Designing a nanobody against the strand face of CheW

The nanobody in this post covers a face of CheW built mostly from neighbouring strands, with a short piece of helix and a few loops at its rim. Much of that face is greasy, lined with isoleucine, valine and leucine. Charged side chains, both acidic and basic, sit among and around them, so a binder here has to fill oily hollows and also answer charges. The target is the chemotaxis protein CheW from Eubacteriales, an adaptor that helps connect bacterial chemoreceptors to their signalling kinase. Every structure and every outcome described here was computed, not measured, and whether any of these designs really binds is unknown.

Target sequence: MAAEVSKQYIIIYLNNIPHAIEIKYIESIIVMQNITRIPKAQSYFKGVINLRGDVVPVMSLRLRLKMDECDYTNSTRIIILKLEEHGAPVGVIVDAVKEVISLDDSDIEKLSYDETEEKASNSLGIGKYKDELISILNVPSIIGGEKKND
Starting nanobody: QVQLQESGGGLVQPGGSLRLSCAASGRLDPLYNLGWFRQAPGKGREFVASIFLINDRTDYTDSVKGRFTISRDNAKNTMYLQMNNLKPEDTATYYCARFLFTADLPRGVDADHWGQGTQVTVSS

Computed backbone of the complex, before any changes:
């Protein structure tokens, strides 16, 4: 009857906890290097990078989700995200990237019944993969959280 | 462990075309780019073109835009570079690589696998 809907996600880690980002938002993945910090920026905003001629703001996903920061390692990555093809890119720093997975709607349990609460939440729900529970990140909320000043 | 093998280089006249192939042995990790770099004698390697394996997003250095096309065939685990309207300045050894871009430099790269290279010579 209705067609099965399957979406693909990248698994990322923050403090050894897996999270998922839908690949439709992912423009690229780059190696973390030292970033020039901009003083007096919001705590989760780490600065800017020059990505192939474009100036791209970068945030710590740990800090954006109210986790403690950690030292960067050889596994640290910046994921370049866009909400839409012509939107401004935003980089998010993650501890590591692991793999690409597919999840059906049946693999995801939503955390909210209220559309207003869902739009404000940093998580869309909990997915199950390889006997692990994985938070599905609400990318629009995370990188568009300053939308009041559109 | 992935290994990369280039082929398809050769001698061609200006305005001509070549197609380079990069065959990969082993499983390609979709979290990486595959791409082409080139090196003329006495110069460093420069980025030419890339494809990001998650979303097939391509990127090209300015001097080859509109002339070169990167593509891939997942069934053959092979990447291609179609080079049209070749110019003498395209003469170089062409390398394929698996890599990620870096944050610090425009077109900076962190490549962990390189092929051995294939020569392209554009001469009248």
């Amino acid at each position: 009857m209705a067609a099965e809907v399957s979406k693909q996600y990248i698994i990322i880690y923050l403090n050894n906890i897996p999270h998922a980002i839908e690949i439709k938002y992912i423009e690229s993945i780059i190696v973390m290097q030292n970033i020039t910090r901009i003083p007096k920026a919001q705590s989760y905003f780490k600065g800017v990078i020059n990505l192939r001629g474009d100036v791209v703001p970068v945030m710590s996903l740990r800090l954006r989700l109210k986790m403690d920061e950690c030292d960067y390692t050889n596994s640290t990555r910046i994921i370049i995200l866009k909400l839409e093809e012509h939107g401004a890119p935003v980089g998010v720093i993650v501890d590591a990237v692991k793999e690409v997975i597919s999840l059906d709607d049946s693999d995801i349990e939503k955390l909210s019944y209220d559309e207003t609460e869902e739009k404000a939440s940093n998580s869309l729900g909990i997915g199950k993969y390889k006997d692990e529970l994985i938070s599905i990140l609400n990318v629009p909320s995370i990188i568009g959280g300053e939308k009041k000043n559109d | 462990q992935v290994q990369l093998q280039e082929s398809g280089g050769g001698l061609v006249q200006p305005g001509g075309s070549l197609r380079l192939s990069c065959a990969a042995s082993g499983r390609l990790d979709p979290l990486y780019n595959l791409g082409w770099f080139r090196q003329a004698p006495g110069k460093g390697r420069e980025f030419v073109a890339s494809i990001f394996l998650i979303n097939d997003r391509t990127d090209y250095t300015d001097s080859v835009k509109g002339r070169f096309t990167i593509s891939r065939d997942n069934a053959k685990n092979t990447m291609y570079l179609q080079m049209n309207n070749l110019k003498p300045e395209d003469t170089a050894t062409y390398y394929c690589a698996r890599f990620l871009f870096t944050a610090d430099l425009p077109r900076g790269v962190d490549a962990d696998h390189w092929g051995q290279g294939t020569q392209v010579t554009v001469s009248s």

Residues are numbered sequentially along each chain, not by an antibody scheme. Three binder loops make the interface. In the starting model, L31 in the first loop lay against the target's I10, V97 and K98, with P30 beside it on V100. In the second loop, F52 covered E27, S28 and I29, I54 sat on I23 and V100, N55 hydrogen-bonded to the backbone of I26 and E27, R57 paired with E27, and D59 formed a salt bridge with R52. In the third loop, L100 rested on V31 and R77, and F101 joined its backbone to that of V31. Each mutant below was built on the running best and compared with it.

The first mutant carried a single edit in the first loop, L31->I. It was predicted to bind worse, so the starting design remained the running best. L31 had touched I10, V97 and K98, whereas I31 kept only V97. Further away, A103 also lost its contact with the target's I49. Both side chains are greasy and equal in size, so the likely difference is shape: isoleucine branches closer to the backbone and may cover this patch less well.

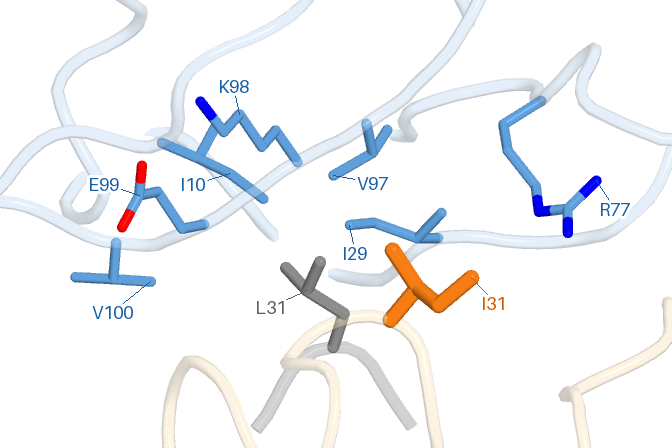
L31->I in close-up, with the old side chain in gray, the new one in orange and the target's I10, I29, R77, V97, K98, E99 and V100 in blue. Here and below, any dashes link polar atoms that lie close in one sampled model; the text counts only contacts that most of the models share.

The next mutant combined L31->H, I54->V and D104->S. Computed binding went down by a large margin, and the running best stayed put. The starting side chains had rested on I10, V97 and K98 (L31), on I23 and V100 (I54), and on Q33 (D104). The model found no reliable placement for the mutant, so its new contacts can't be read. Valine is smaller than isoleucine and histidine more polar than leucine, which may have weakened the greasy contacts, but the three edits can't be separated.

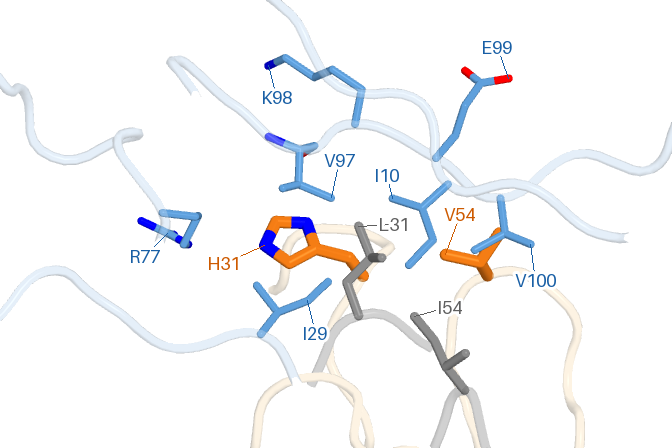
L31->H and I54->V in close-up, with the target's I10, I29, R77, V97, K98, E99 and V100.

R57->F, D59->N and F101->L came together in another mutant. It ranked far worse than the running best, which was kept. Before the edits, R57 paired with the target's E27, D59 paired with R52, and F101 lay on R52 while its backbone bonded to V31. Again the model gave no dependable pose. Two of the edits removed a charge that had faced an opposite charge on CheW, a plausible reason for the fall, though the trio doesn't show which edit mattered most.

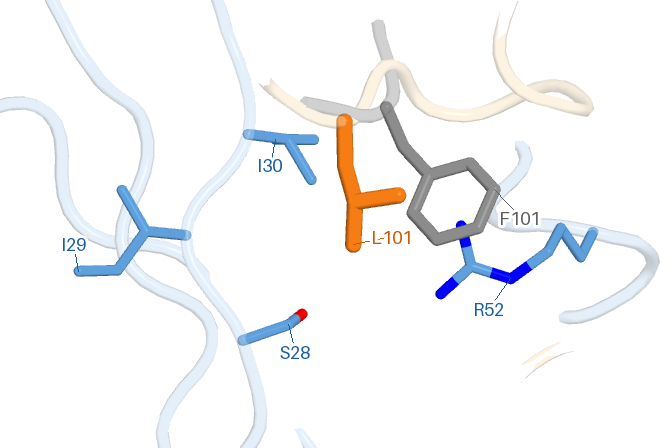
F101->L in close-up, with the target's S28, I29, I30 and R52.

I54->L, L100->I and R107->Y followed. The predicted effect was strongly negative, and the running best didn't change. I54 had sat on I23 and V100, L100 on V31 and R77, and R107 against R52, a crowding of two positive charges. Two of these edits merely swapped one greasy side chain for another of equal size, and the third took away the like charge. With no trustworthy pose to compare, the contacts don't explain the result.

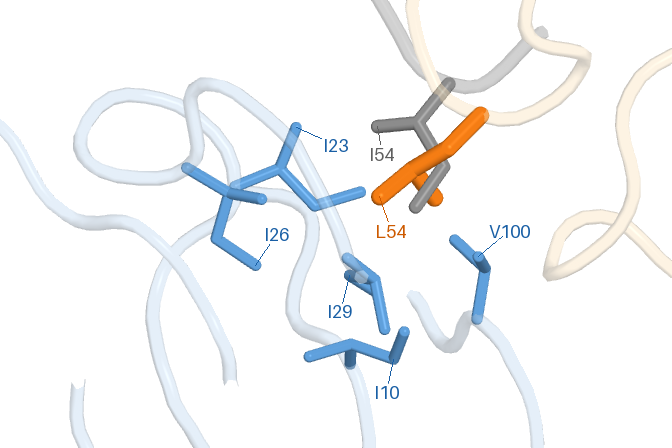
I54->L in close-up, with the target's I10, I23, I26, I29 and V100.

D59->N was then tried alone. It came out far behind in the prediction and was not carried forward. D59 had held the target's R52 in a salt bridge; N59 had no steady contact with CheW. The backbone of T102 picked up a hydrogen bond to R52, but F52 lost E27, L100 lost R77 and A103 lost I49. Asparagine is nearly the same size as aspartate but carries no charge, so the missing attraction to R52 is the likeliest cause. It also suggests that D59->N did part of the damage in the earlier trio.

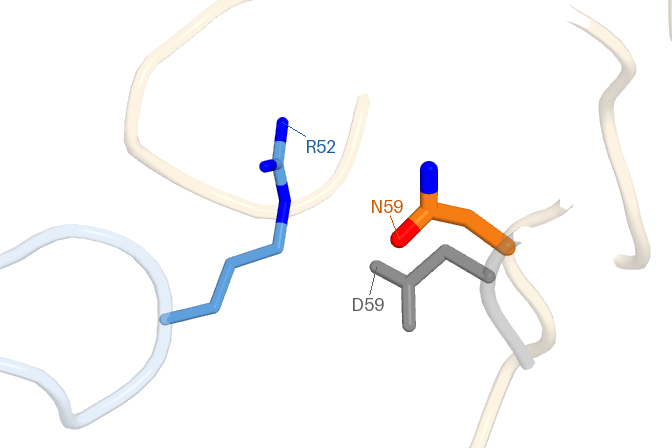
D59->N in close-up, with the target's R52.

The next mutant held P30->N, L31->I and D104->N. It was predicted to bind far worse, leaving the running best in place. P30 had packed on V100, L31 on I10, V97 and K98, and D104 on Q33. No placement could be trusted here either. L31->I alone had cost less, so the other two edits, or the combination, probably added to the loss. Polar asparagine beside greasy V100 is one possible reason.

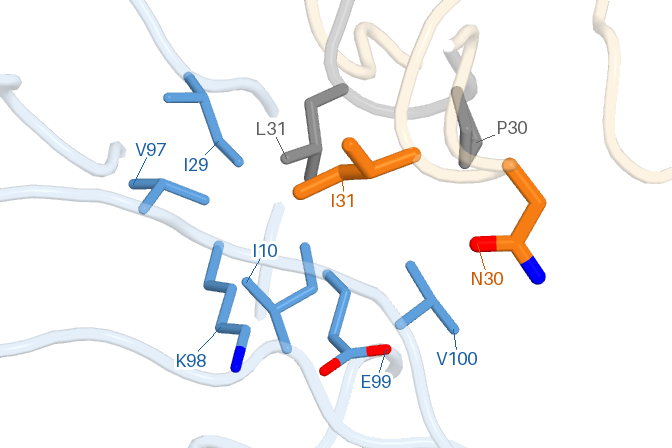
P30->N and L31->I in close-up, with the target's I10, I29, V97, K98, E99 and V100.

F52->T and R107->E were paired next. Computed binding dropped sharply, and the running best was retained. F52 had spread over E27, S28 and I29, while T52 made only slight contact with E27. E107 might have been expected to attract R52, yet it held no steady contact with the target. R57 gained a hydrogen bond to the backbone of I26, but N55 lost its bond to the backbone of E27 and D110 left V31. Threonine is probably too small to replace what phenylalanine covered, though the share due to R107->E is unknown.

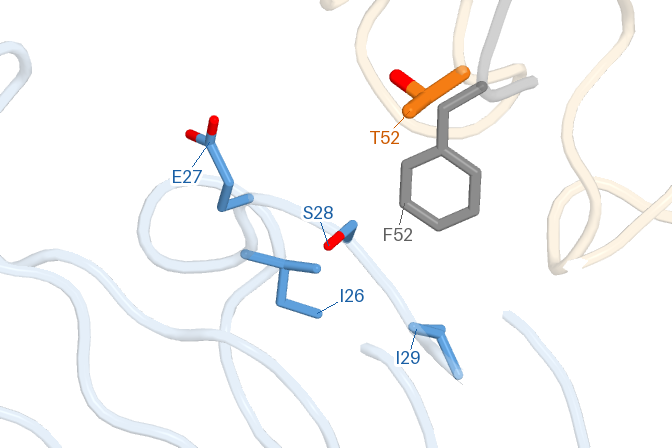
F52->T in close-up, with the target's I26, E27, S28 and I29.

Another mutant brought D59->E, F101->K and L105->R. It ranked worse, and the running best stood. E59 kept the salt bridge with R52. K101 kept the backbone bond to V31 and reached S28 and I30, but its positive charge came close to R52. R105 only brushed R52, where L105 had only brushed N50. Elsewhere L31 lost I10, F52 lost E27 and L100 lost R77. Since the acid at 59 still did its job, added positive charge near R52 is the more likely problem, with K101 and R105 not separable.

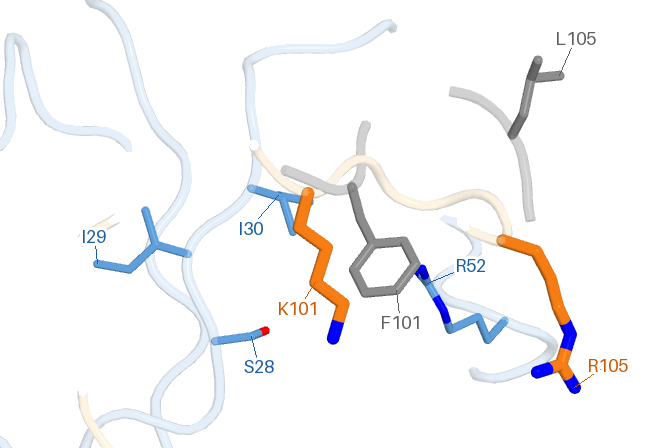
F101->K and L105->R in close-up, with the target's S28, I29, I30 and R52.

L31->E and R107->T were then combined. This mutant came out ahead in the prediction and became the new running best. Where L31 had touched I10, V97 and K98, E31 packed on I29 and V97 and formed a salt bridge with the target's R77. R107 had crowded R52 with a like charge; T107 made no steady contact. P30 gained E99, F52 gained I26, and R57 gained a hydrogen bond to the backbone of E27, while I54 lost V100, F101 lost R52 and A103 lost I49. Better-matched charge probably helped, but the two edits were never split.

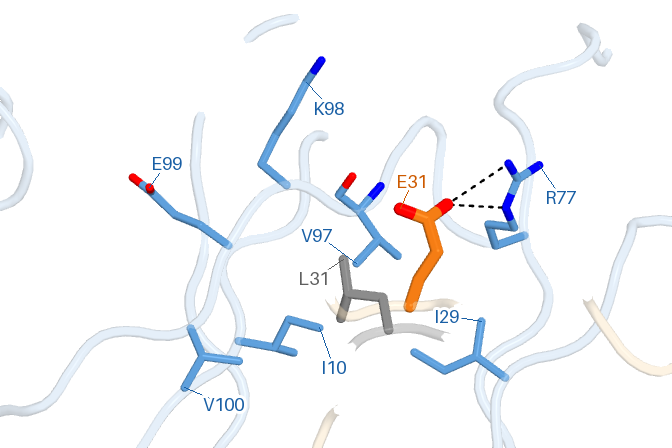
L31->E in close-up, with the target's I10, I29, R77, V97, K98, E99 and V100.

On that background, A103->G was made alone in the third loop. It was predicted to bind better and was carried forward. A103 had packed on L51, and its backbone had bonded to Q33. G103 only grazed I30, Q33, L51 and R52, but its neighbours did more: F101 now reached S28 and I30, and the backbone of T102 bonded to Q33. F52 lost I26. Glycine has no side chain to make room for, which may have let the loop settle more closely.

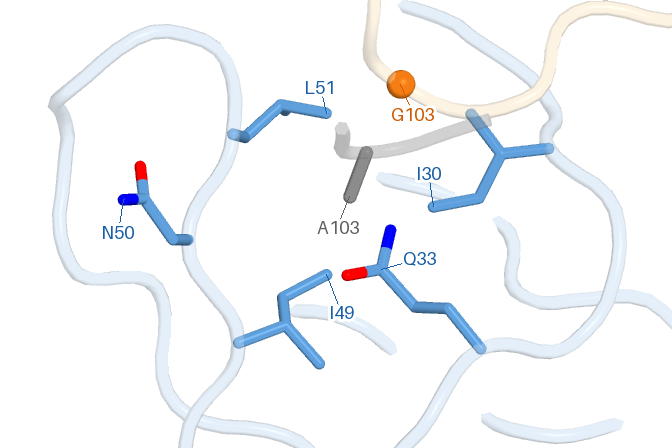
A103->G in close-up, with the target's I30, Q33, I49, N50 and L51.

D56->G and F101->P formed the next mutant. Its predicted binding was about the same, so the running best was left unchanged. F101 had packed on S28, I30 and R52; P101 gave up those contacts but kept the backbone bond to V31. Position 56 had no steady contact before or after. I54 gained I29 as F52 lost it, and the backbones of G103 and D104 gained hydrogen bonds to R52. These gains may roughly have offset the lost phenylalanine packing.

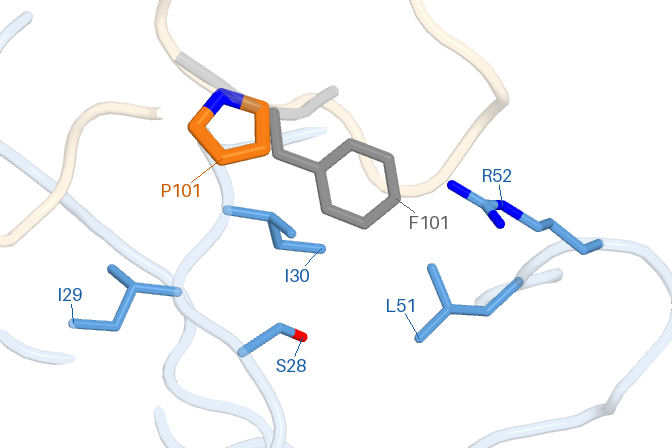
F101->P in close-up, with the target's S28, I29, I30, L51 and R52.

F101->P returned alongside G108->P and V109->S. Again the model saw no clear difference, and the running best was kept. P101 lost S28, I30 and R52 and held on to the backbone of V31, as before. Positions 108 and 109 had no steady target contact in either version. I54 again gained I29 while F52 lost it, and the backbone of D104 bonded to R52. The likely reading is the same: an even trade.

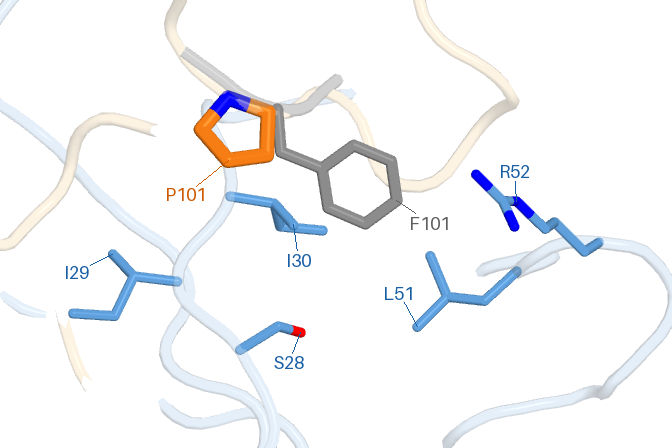
F101->P in close-up within this second combination, with the target's S28, I29, I30, L51 and R52.

The next mutant joined N33->A, F52->L and F101->P. Computed binding went up, and this became the running best. L52 kept S28 but not the I29 contact of F52, and P101 again kept only its backbone bond to V31. Position 33 didn't touch the target in either version. I54 gained I29, and R57 gained a salt bridge with the target's E85. That added charge pairing may be part of the gain. F101->P had been neutral in other company, so N33->A, F52->L or the combination probably mattered more.

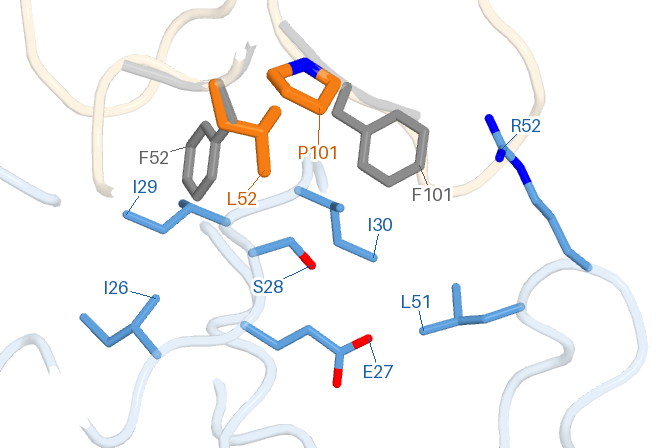
F52->L and F101->P in close-up, with the target's I26, E27, S28, I29, I30, L51 and R52.

I54->F and G103->L enlarged two side chains at once. The mutant ranked far worse and was set aside. I54 had nestled among I10, I23, I26 and I29; F54 touched all four and S28 too. L103 packed on I30, Q33, I49 and L51, where G103 had only grazed the surface. Yet E31 lost I29, N55 lost its bond to the backbone of E27, and the backbone of T102 lost Q33. The extra bulk may have pushed useful neighbours out of place.

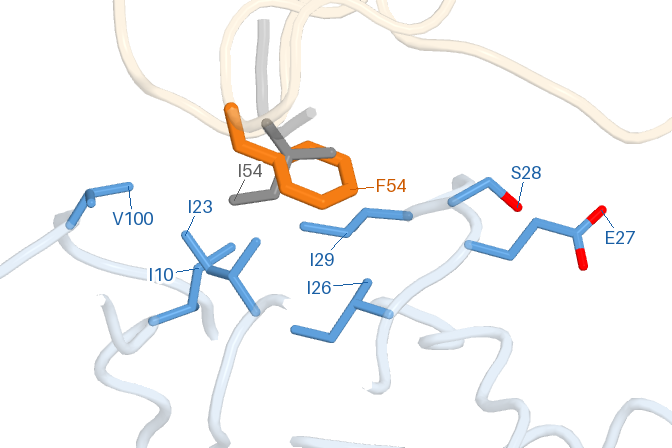
I54->F in close-up, with the target's I10, I23, I26, E27, S28, I29 and V100.

I54->R was tried with L100->I. The predicted effect was heavily negative, and the running best held. I54 had sat among four isoleucines, and L100 on V31 and R77. The model offered no pose firm enough to read. A charged arginine is a poor match for such a greasy hollow, a likely reason for the drop, although L100->I may have contributed.

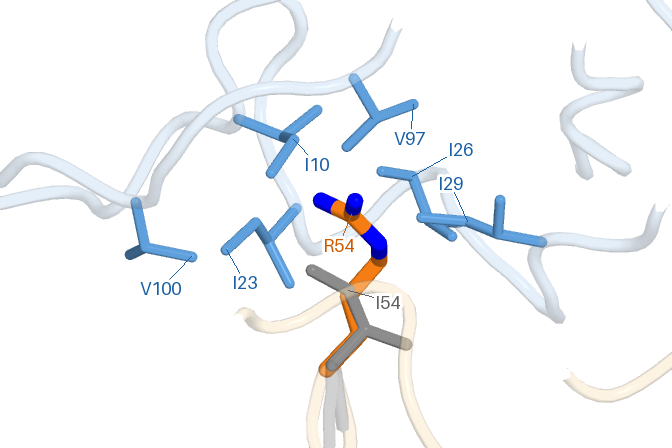
I54->R in close-up, with the variant laid onto the earlier design's pose and the target's I10, I23, I26, I29, V97 and V100 drawn.

P106->E was made alone. It was predicted to bind worse, so it was not kept. P106 had only skimmed R52, and E106 made no steady contact at all, despite a charge opposite to that of R52. The backbone of G103 gained bonds to Q33 and to the backbone of R52, while that of T102 lost Q33. These shifts don't clearly explain the loss.

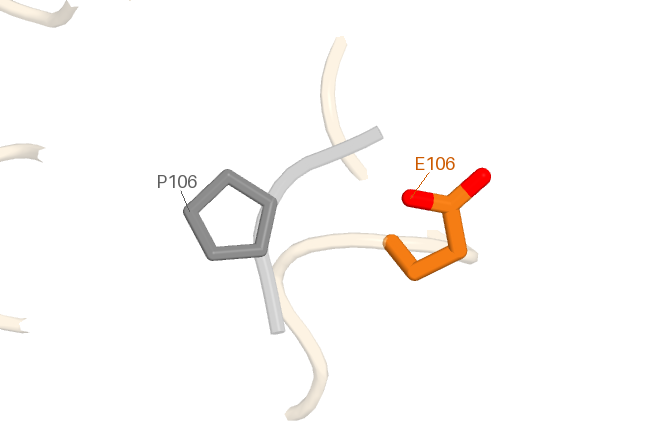
P106->E in close-up, with the old binder laid onto the new pose and no target residue close enough to be drawn.

The overall best was therefore the mutant that added N33->A, F52->L and F101->P to the earlier L31->E, R107->T and A103->G. It is predicted to bind far better than the starting design, with a confidently modelled interface.

Best design: QVQLQESGGGLVQPGGSLRLSCAASGRLDPEYALGWFRQAPGKGREFVASILLINDRTDYTDSVKGRFTISRDNAKNTMYLQMNNLKPEDTATYYCARFLPTGDLPTGVDADHWGQGTQVTVSS

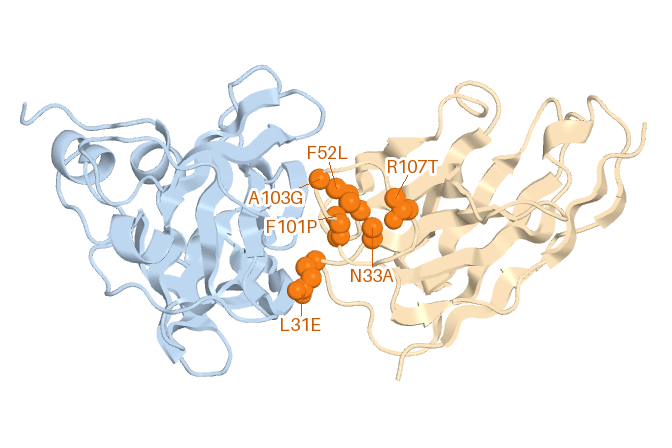
The whole complex of the best design, with the target in pale blue, the binder in pale orange and the side chains that differ from the start as orange spheres.

What the predictions favor on this face of CheW is a greasy centre framed by well-matched charges. Position 59 needs an acid for R52: losing the charge alone was very costly, while glutamate preserved the salt bridge. Position 31 suits glutamate, which can pair with R77 and still lie on V97, though its benefit arrived together with R107->T. Arginine at 57 is worth keeping for E27 and E85; its one replacement failed in company with D59->N.

Position 54 calls for isoleucine among I10, I23, I26 and I29. Valine, leucine, phenylalanine and arginine all came in mutants that ranked far worse, though never alone. Leucine at 100, against V31 and R77, also looks worth keeping, with the same caution. Position 52 seems to want a greasy side chain: leucine was part of a gain, and small, polar threonine part of a large loss.

In the third loop, 103 favors glycine, and leucine there was part of a poor pair. Position 101 contributes mainly through its backbone bond to V31, so proline can stand in for phenylalanine. Avoid bringing more positive charge up to R52, but don't assume that any nearby acid will help: glutamate at 106 did not, nor did the pair that put glutamate at 107.